Client: The target is antibiotic biosynthesis monooxygenase from Burkholderiales: MPNASASDPAAPVFRVDKFVVPAEALPEVIAQIKRVHTILEKVPGCLRRRVLSQTGGAGEFNVINYIEWASADAIAAAVQLVQQQFEHEGFDPAAFMKQLGVRADMGFYSEV

The starting antibody Fv, numbered sequentially along each chain, is: VH: QVQLQESGAELVRPGASVKLSCKASGYTFTNYRINWVKQRPGQGLEWIGNIRTSNGNTNYNQKFKDKATLTVDKSSNTAYIQLSSPTSEDSAVYYCTRAEIGSDYWGQGTTLTVSA VL: DIQLTQSPALMSASPGEKVTMTCSASSSIILIYWYQQKPRSSPKPWIYLTDNLASGVPARFSGSGSGTSYSLTISSMEAEDAATYYCQQFSGKSWTFGGGTKLELK

Predicted structure:
Amino acid sequence: MPNASASDPAAPVFRVDKFVVPAEALPEVIAQIKRVHTILEKVPGCLRRRVLSQTGGAGEFNVINYIEWASADAIAAAVQLVQQQFEHEGFDPAAFMKQLGVRADMGFYSEV
Amino acid sequence: QVQLQESGAELVRPGASVKLSCKASGYTFTNYRINWVKQRPGQGLEWIGNIRTSNGNTNYNQKFKDKATLTVDKSSNTAYIQLSSPTSEDSAVYYCTRAEIGSDYWGQGTTLTVSA
Amino acid sequence: DIQLTQSPALMSASPGEKVTMTCSASSSIILIYWYQQKPRSSPKPWIYLTDNLASGVPARFSGSGSGTSYSLTISSMEAEDAATYYCQQFSGKSWTFGGGTKLELK
């Protein structure tokens, strides 16, 4: 969840999800992240969406989901939409990641 | 490619329980619910219920709670609908379906005829 | 329990005409889905997430709406568009379909 104590409704919030994705699962994981991005496009305040693939460095995370939000309120609206779509499908994100051997480090950030 | 293959047409007498199947392929069966939809000739779509394939948990339309029983066999990636005490009002096409963002998958439908 | 009411139940259009059909919800919902069905065929996904066209759907189709009022529009009717269209929503873990709009070629 975003840092509610920031209290600046105009301050951008950055969602950065870092994944360790086995090579054989890369196409399916990337495709799923991009499908979720089609939902986020409908949310006012979703400023930028990126899916990043590691091209170098010694870090363990090879896929990043990067989203810039105009405010914490925009994030709440996005969570509601994604949850409704997953309920429509009966999709279980935790089971999806477990089946594919994906590890995740998910967080929200602010510029300093 | 995702496919939902339903069992063949059935002709049954009133009262003779019947079980229809829906075999899934092309995706991880346990990650999605299977929904069942009824359509009588010349009529609209009615949602019967769904089943979470990972654990067998069900949700039913109240109208069908005493008529339909949904089950799964994870080892064969197959979902089932069993209809108890069929009457002529149960004569319909029965679809299995699975939703996904941007793509919904439907079986071809199984025609059930309940003859007097 | 959310009910979906589609209007009109039956309509006709000539080639080239603009077609609009509606789906009204008994209380506010966030998203609607549309399906096209031709005789003796299973329903096909047509519009998802209110306004996104499913794969293979011609660009003459569009979806719109919010709250309790949603619509499907065909900018210029073609013969192949004759079909029955169903709207669908979900709440909790349950699905609801509208009663359908049958669109005939005139």

Consultant: All structures and binding effects here are computed, and none has been checked by experiment.

Client: Heavy-chain H:Arg52 grazes target Gly90, while light-chain L:Gly92 has no lasting contact. True or false: H:Arg52Tyr with L:Gly92Lys would cost some binding.

Consultant: True, predicted binding drops. Neither new residue engages the target, and their separate effects are unclear.

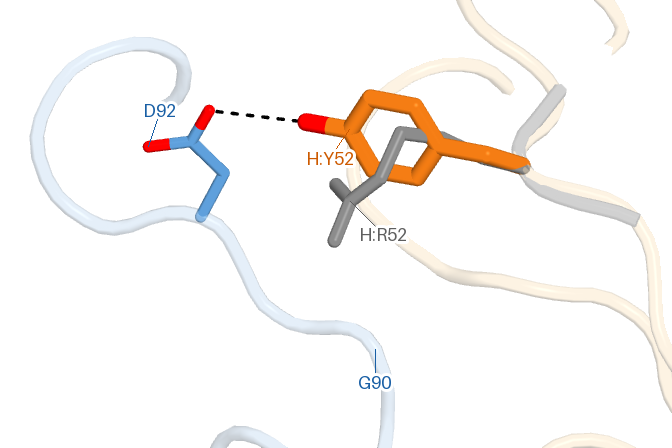
H:Arg52Tyr near target Gly90 and Asp92, with the old side chain gray, the new orange and the target blue. Here and below, any dashes link polar atoms that lie close in one sampled model; the text counts only contacts that most of the models share.

Client: L:Ile30 rests against target Leu81. What's the verdict on L:Ile30Val?

Consultant: Neutral, with modelled binding about unchanged. Valine only brushes target Leu81 and Gln84, but L:Leu49 gains contact with target Ile39, perhaps compensating.

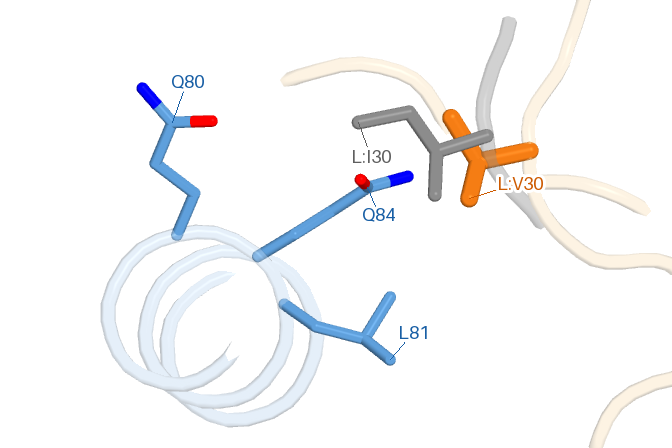
L:Ile30Val beside target Gln80, Leu81 and Gln84.

Client: L:Leu49's backbone hydrogen-bonds to target Lys42, and H:Arg52 grazes target Gly90. Any benefit from L:Leu49Gly with H:Arg52His?

Consultant: None, the pair is a predicted liability. Neither replacement keeps a stable contact. Glycine may loosen its loop, though histidine could share the blame.

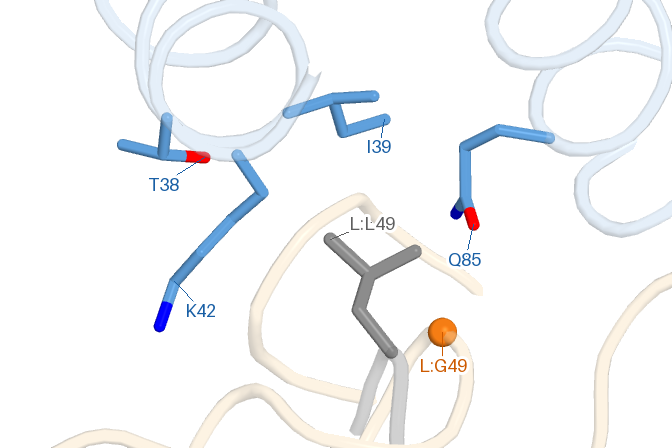
L:Leu49Gly with target Thr38, Ile39, Lys42 and Gln85.

Client: L:Tyr33 skims target Gln85, and L:Leu49 has that backbone bond. True or false: L:Tyr33Phe with L:Leu49Ala would weaken binding.

Consultant: False, binding is expected to hold. Phenylalanine still skims Gln85, and alanine lightly meets target Thr38, Ile39 and Lys42. New packing elsewhere, including L:Tyr48 against Thr38, may offset the lost bond.

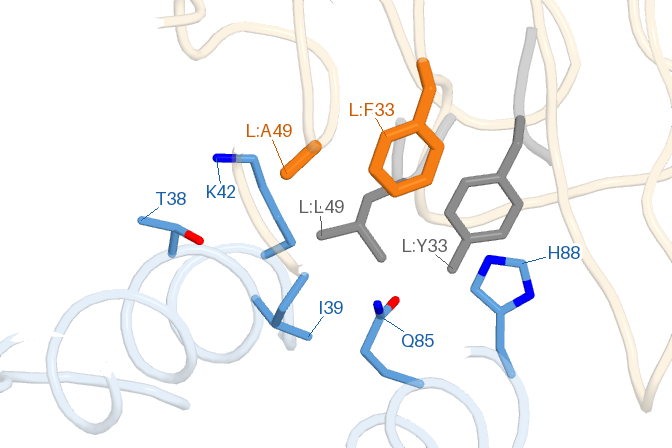
L:Leu49Ala and L:Tyr33Phe near target Thr38, Ile39, Lys42 and Gln85.

Client: L:Phe90 lies against target Gln84, Gln85 and His88. How does L:Phe90Leu fare?

Consultant: Predicted binding stays about level. Leucine meets target Glu87 and His88. Two polar links to target Lys42 disappear, possibly balanced by added packing elsewhere.

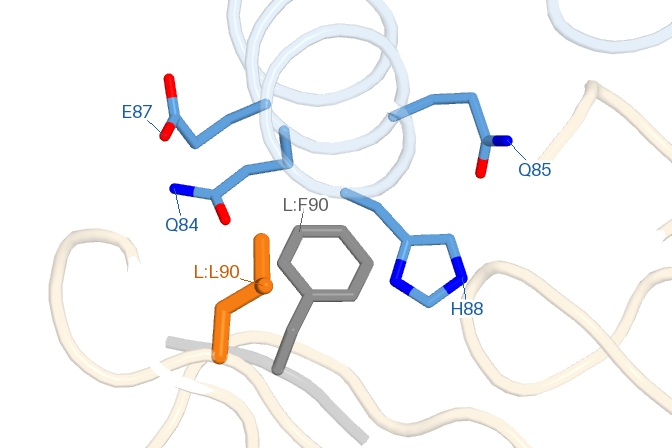
L:Phe90Leu among target Gln84, Gln85, Glu87 and His88.

Client: Back to L:Ile30, which contacts target Leu81. Any benefit from L:Ile30Leu?

Consultant: Yes, a predicted benefit, so this design replaces the start as the template for further changes. Leucine keeps Leu81, while L:Phe90 gains a backbone hydrogen bond to target Gln84 and L:Leu49 meets target Ile39. Moving the side chain's branch outward may help neighbouring loops settle.

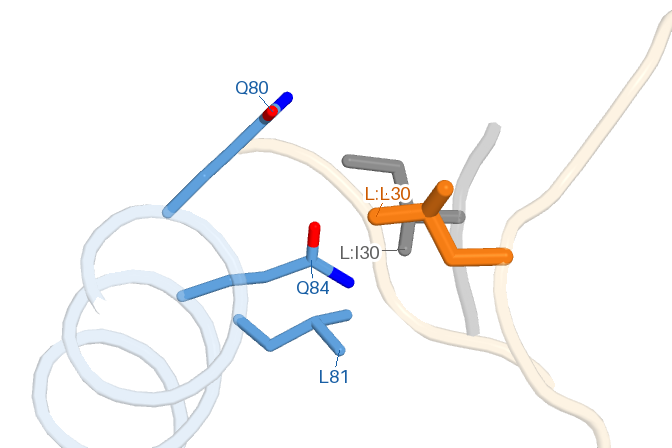
L:Ile30Leu beside target Gln80, Leu81 and Gln84.

Client: L:Leu49 now nestles against target Thr38, Ile39 and Lys42. True or false: L:Leu49Asp would cost binding.

Consultant: True, and the predicted loss is large. Aspartate only grazes target Lys42 and Gln85. A short, charged side chain probably cannot cover this partly nonpolar helical surface, and shedding its water is costly.

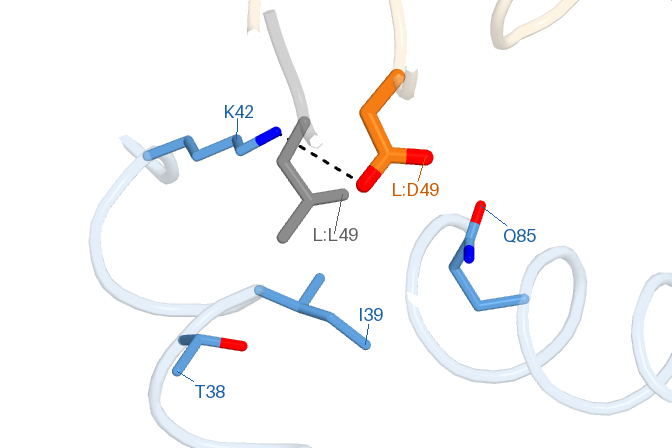
L:Leu49Asp with target Thr38, Ile39, Lys42 and Gln85.

Client: In CDR-H3, H:Ile101 contacts target Arg35, Val36, Ile39 and Gln85, and its backbone bonds to target Glu89. What's the verdict on H:Ile101Lys?

Consultant: Strongly unfavourable, with far weaker modelled binding. Lysine lies against target Arg35 and Thr38, abandoning the other contacts. Lost hydrophobic packing and repulsion from Arg35 are the likely causes.

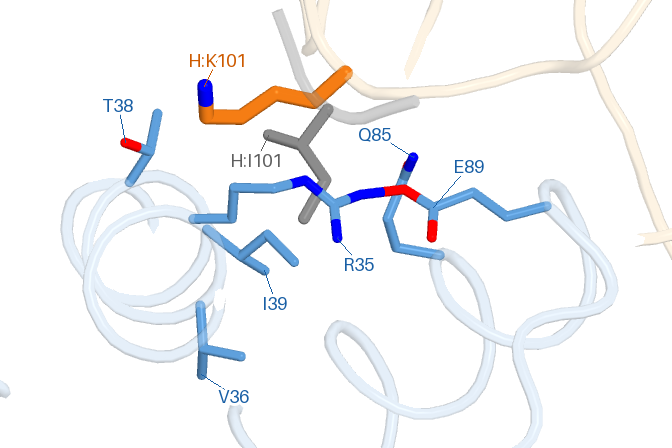
H:Ile101Lys among target Arg35, Val36, Thr38, Ile39 and Glu89.

Client: L:Tyr33 hydrogen-bonds to target Gln85, and L:Leu49 covers target Thr38, Ile39 and Lys42. Any gain from L:Tyr33Asn with L:Leu49Glu?

Consultant: None, computed binding weakens. Glutamate retains contact with Thr38 and Ile39 and hydrogen-bonds to Thr38, but asparagine loses Gln85 and only brushes target His88. Either the missing bond or the added charge could be responsible.

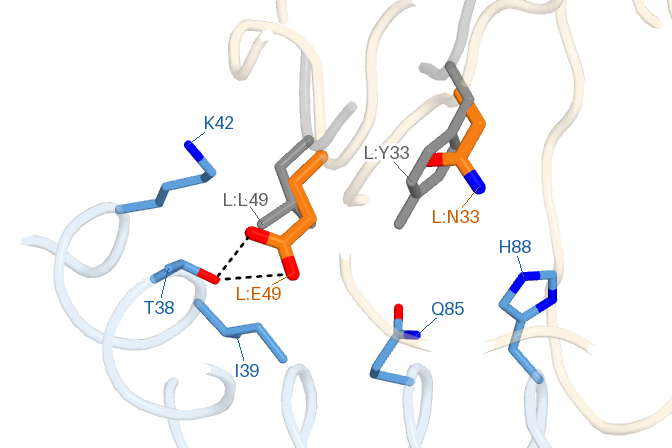
L:Leu49Glu and L:Tyr33Asn near target Thr38, Ile39, Gln85 and His88.

Client: In this template, H:Arg52 forms a salt bridge with target Glu87 and bonds to target Gly90's backbone. True or false: H:Arg52Tyr alone would cost binding.

Consultant: True, predicted binding falls sharply. Tyrosine makes neither interaction and scarcely reaches Glu87, suggesting that arginine's charge and hydrogen-bond donors matter here.

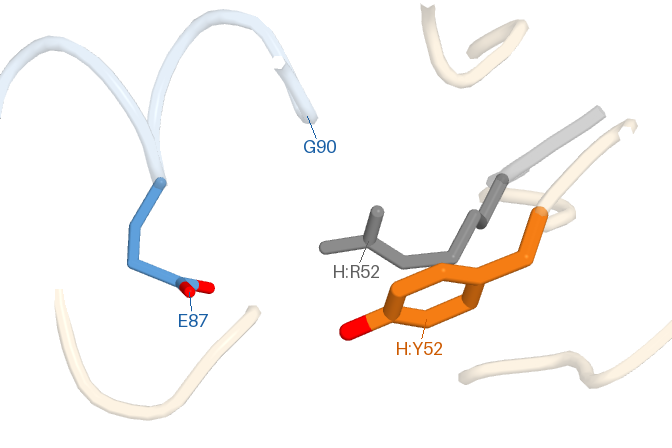
H:Arg52Tyr beside target Glu87 and Gly90.

Client: H:Ala99 sits against target His88 and Glu89, while L:Trp95 contacts and hydrogen-bonds to His88. Your verdict on H:Ala99Val with L:Trp95Thr?

Consultant: Favourable: predicted binding improves, and both enter the template. Valine keeps alanine's partners, threonine only skims His88, and L:Lys93 gains a salt bridge to target Glu87. Valine may fill the space better, but neither change is tested alone.

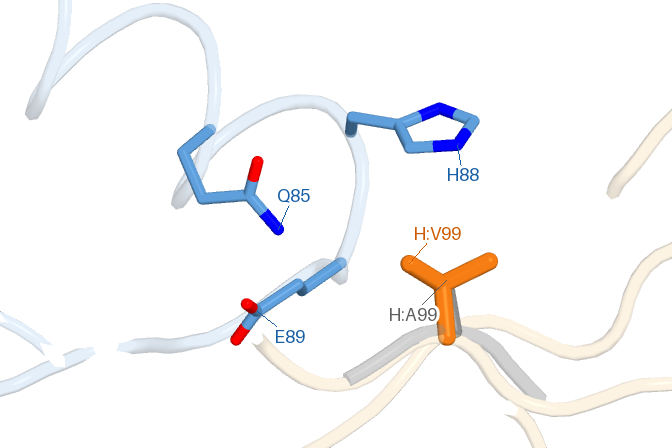
H:Ala99Val with target Gln85, His88 and Glu89.

Client: L:Asn52 hydrogen-bonds to target Lys42, and L:Phe90 covers target Gln84, Gln85 and His88. Does L:Asn52His with L:Phe90Asn help?

Consultant: No, it is expected to hurt. Histidine hydrogen-bonds to target Glu41 and asparagine to His88, but packing against both glutamines goes, as does the L:Lys93 salt bridge. The new bonds apparently don't repay those losses.

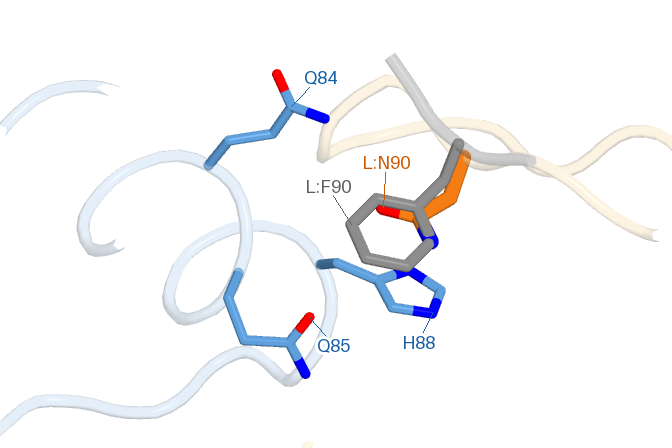
L:Phe90Asn among target Gln84, Gln85 and His88.

Client: L:Tyr33 bonds to target Gln85, and L:Thr95 skims target His88. True or false: L:Tyr33Ser with L:Thr95Leu would sacrifice binding.

Consultant: False, modelled binding is retained, though the template stays as it is. Serine loses contact and leucine remains marginal at His88, so the tyrosine's bond looks dispensable here.

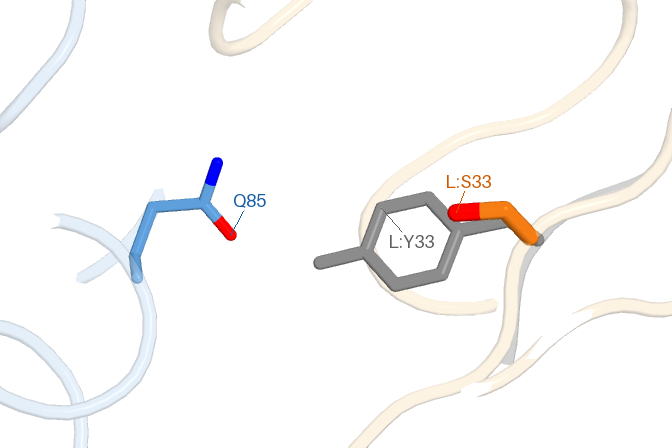
L:Tyr33Ser near target Gln85.

Client: L:Leu30 leans on target Leu81. What's the verdict on L:Leu30Phe?

Consultant: Neutral in the prediction, so leucine stays. Phenylalanine keeps Leu81 and reaches target Lys42, while H:Ile101 loses target Val36, perhaps an even trade.

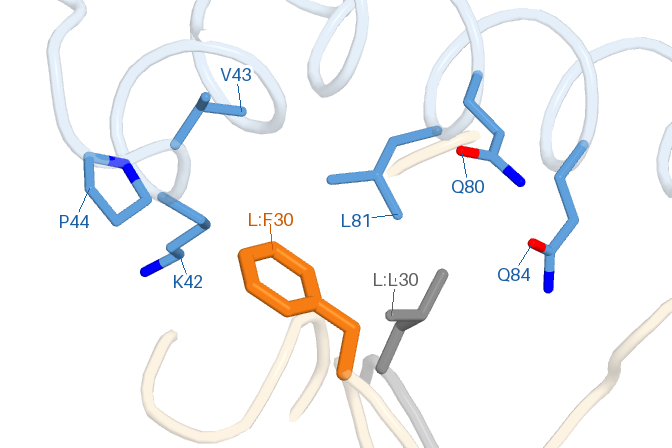
L:Leu30Phe with target Lys42, Gln80, Leu81 and Gln84.

Client: H:Arg33 forms a salt bridge and hydrogen bond with target Glu87, contacts target Glu89 and Gly90, and bonds backbone to backbone with Glu89. Any benefit from H:Arg33Ala?

Consultant: Yes, computed binding improves, and alanine joins the template. Of those contacts, only the backbone bond to Glu89 survives. Elsewhere, H:Thr28 meets target Gln99 and L:Leu49 regains a backbone bond to target Lys42. The contacts don't clearly explain the gain, though less crowding of positive charge near H:Arg52 is possible.

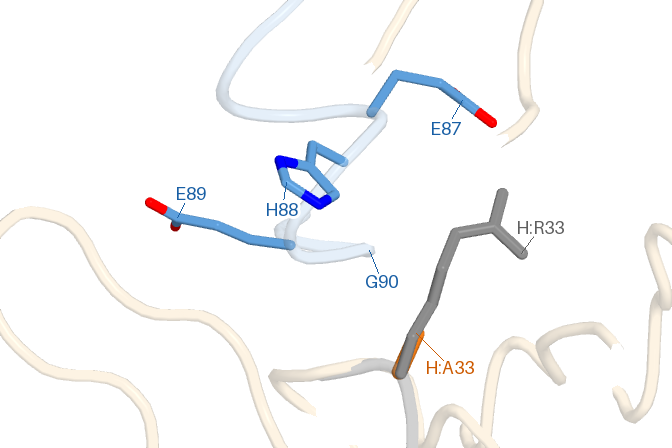
H:Arg33Ala beside target Glu87, His88, Glu89 and Gly90.

Client: H:Ile101 now contacts target Arg35, Ile39 and Gln85. True or false: H:Ile101Val would cost binding.

Consultant: False, predicted binding is similar, and isoleucine stays. Valine gives up Arg35 but keeps Ile39, Gln85 and the backbone bond to target Glu89, which seems sufficient.

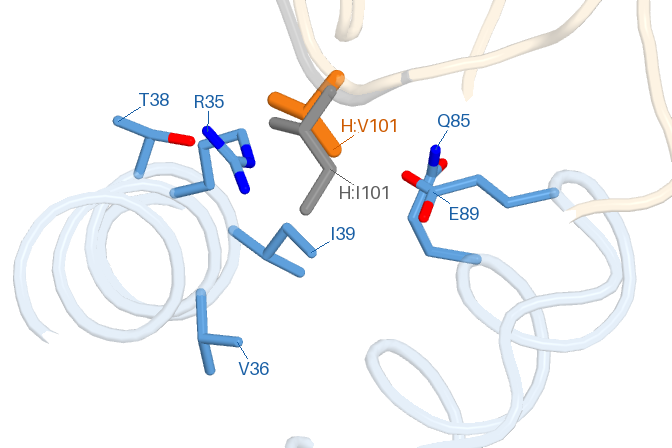
H:Ile101Val among target Arg35, Ile39, Gln85 and Glu89.

Client: L:Leu31 touches target Leu81, while L:Phe90 covers target Gln84, Glu87 and His88. Your verdict on L:Leu31Val with L:Phe90Ile?

Consultant: Unfavourable, with weaker expected binding. Valine keeps Leu81 and adds target Lys42, but isoleucine holds only His88 and loses the backbone bond to Gln84. Since leucine is tolerated in an earlier design, branching near the backbone may fit poorly at L:90, although valine could contribute.

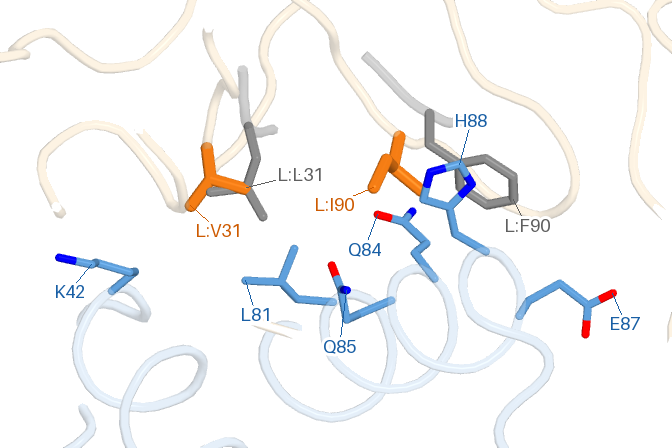
L:Phe90Ile and L:Leu31Val near target Lys42, Leu81, Gln84 and His88.

Client: Which design comes out best?

Consultant: The one carrying L:Ile30Leu, H:Ala99Val, L:Trp95Thr and H:Arg33Ala. It is predicted to bind far better than the start, with a confidently modelled interface.

Its sequence is: VH: QVQLQESGAELVRPGASVKLSCKASGYTFTNYAINWVKQRPGQGLEWIGNIRTSNGNTNYNQKFKDKATLTVDKSSNTAYIQLSSPTSEDSAVYYCTRVEIGSDYWGQGTTLTVSA VL: DIQLTQSPALMSASPGEKVTMTCSASSSILLIYWYQQKPRSSPKPWIYLTDNLASGVPARFSGSGSGTSYSLTISSMEAEDAATYYCQQFSGKSTTFGGGTKLELK

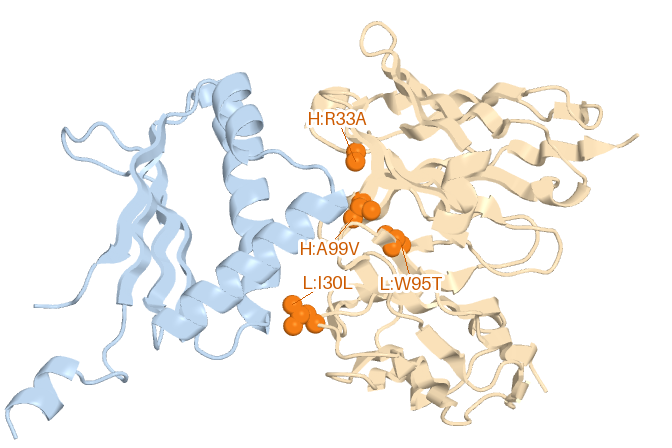
The final complex, with the target pale blue, the binder pale orange and changed side chains as orange spheres.

Client: So what does this target want from a binder?

Consultant: The predictions favor nonpolar side chains against its helices: isoleucine or valine at H:101 for target Ile39 and Gln85, leucine at L:30 for target Leu81, leucine at L:49 for target Thr38 and Ile39, and phenylalanine or possibly leucine at L:90 for target His88. Near that histidine, they also favor H:Val99 paired with L:Thr95.

Around this packing, the favored design matches charges: H:Arg52 with target Glu87, H:Glu100 with target Arg35, and L:Asp51 with target Lys42, though only the first pairing is probed directly. At H:33, a small residue keeping the backbone bond to target Glu89 is preferred to arginine, despite the lost salt bridge.

The predictions argue most strongly against lysine at H:101, aspartate at L:49 and tyrosine at H:52, and they give no support to trading hydrophobic contact for extra hydrogen bonds.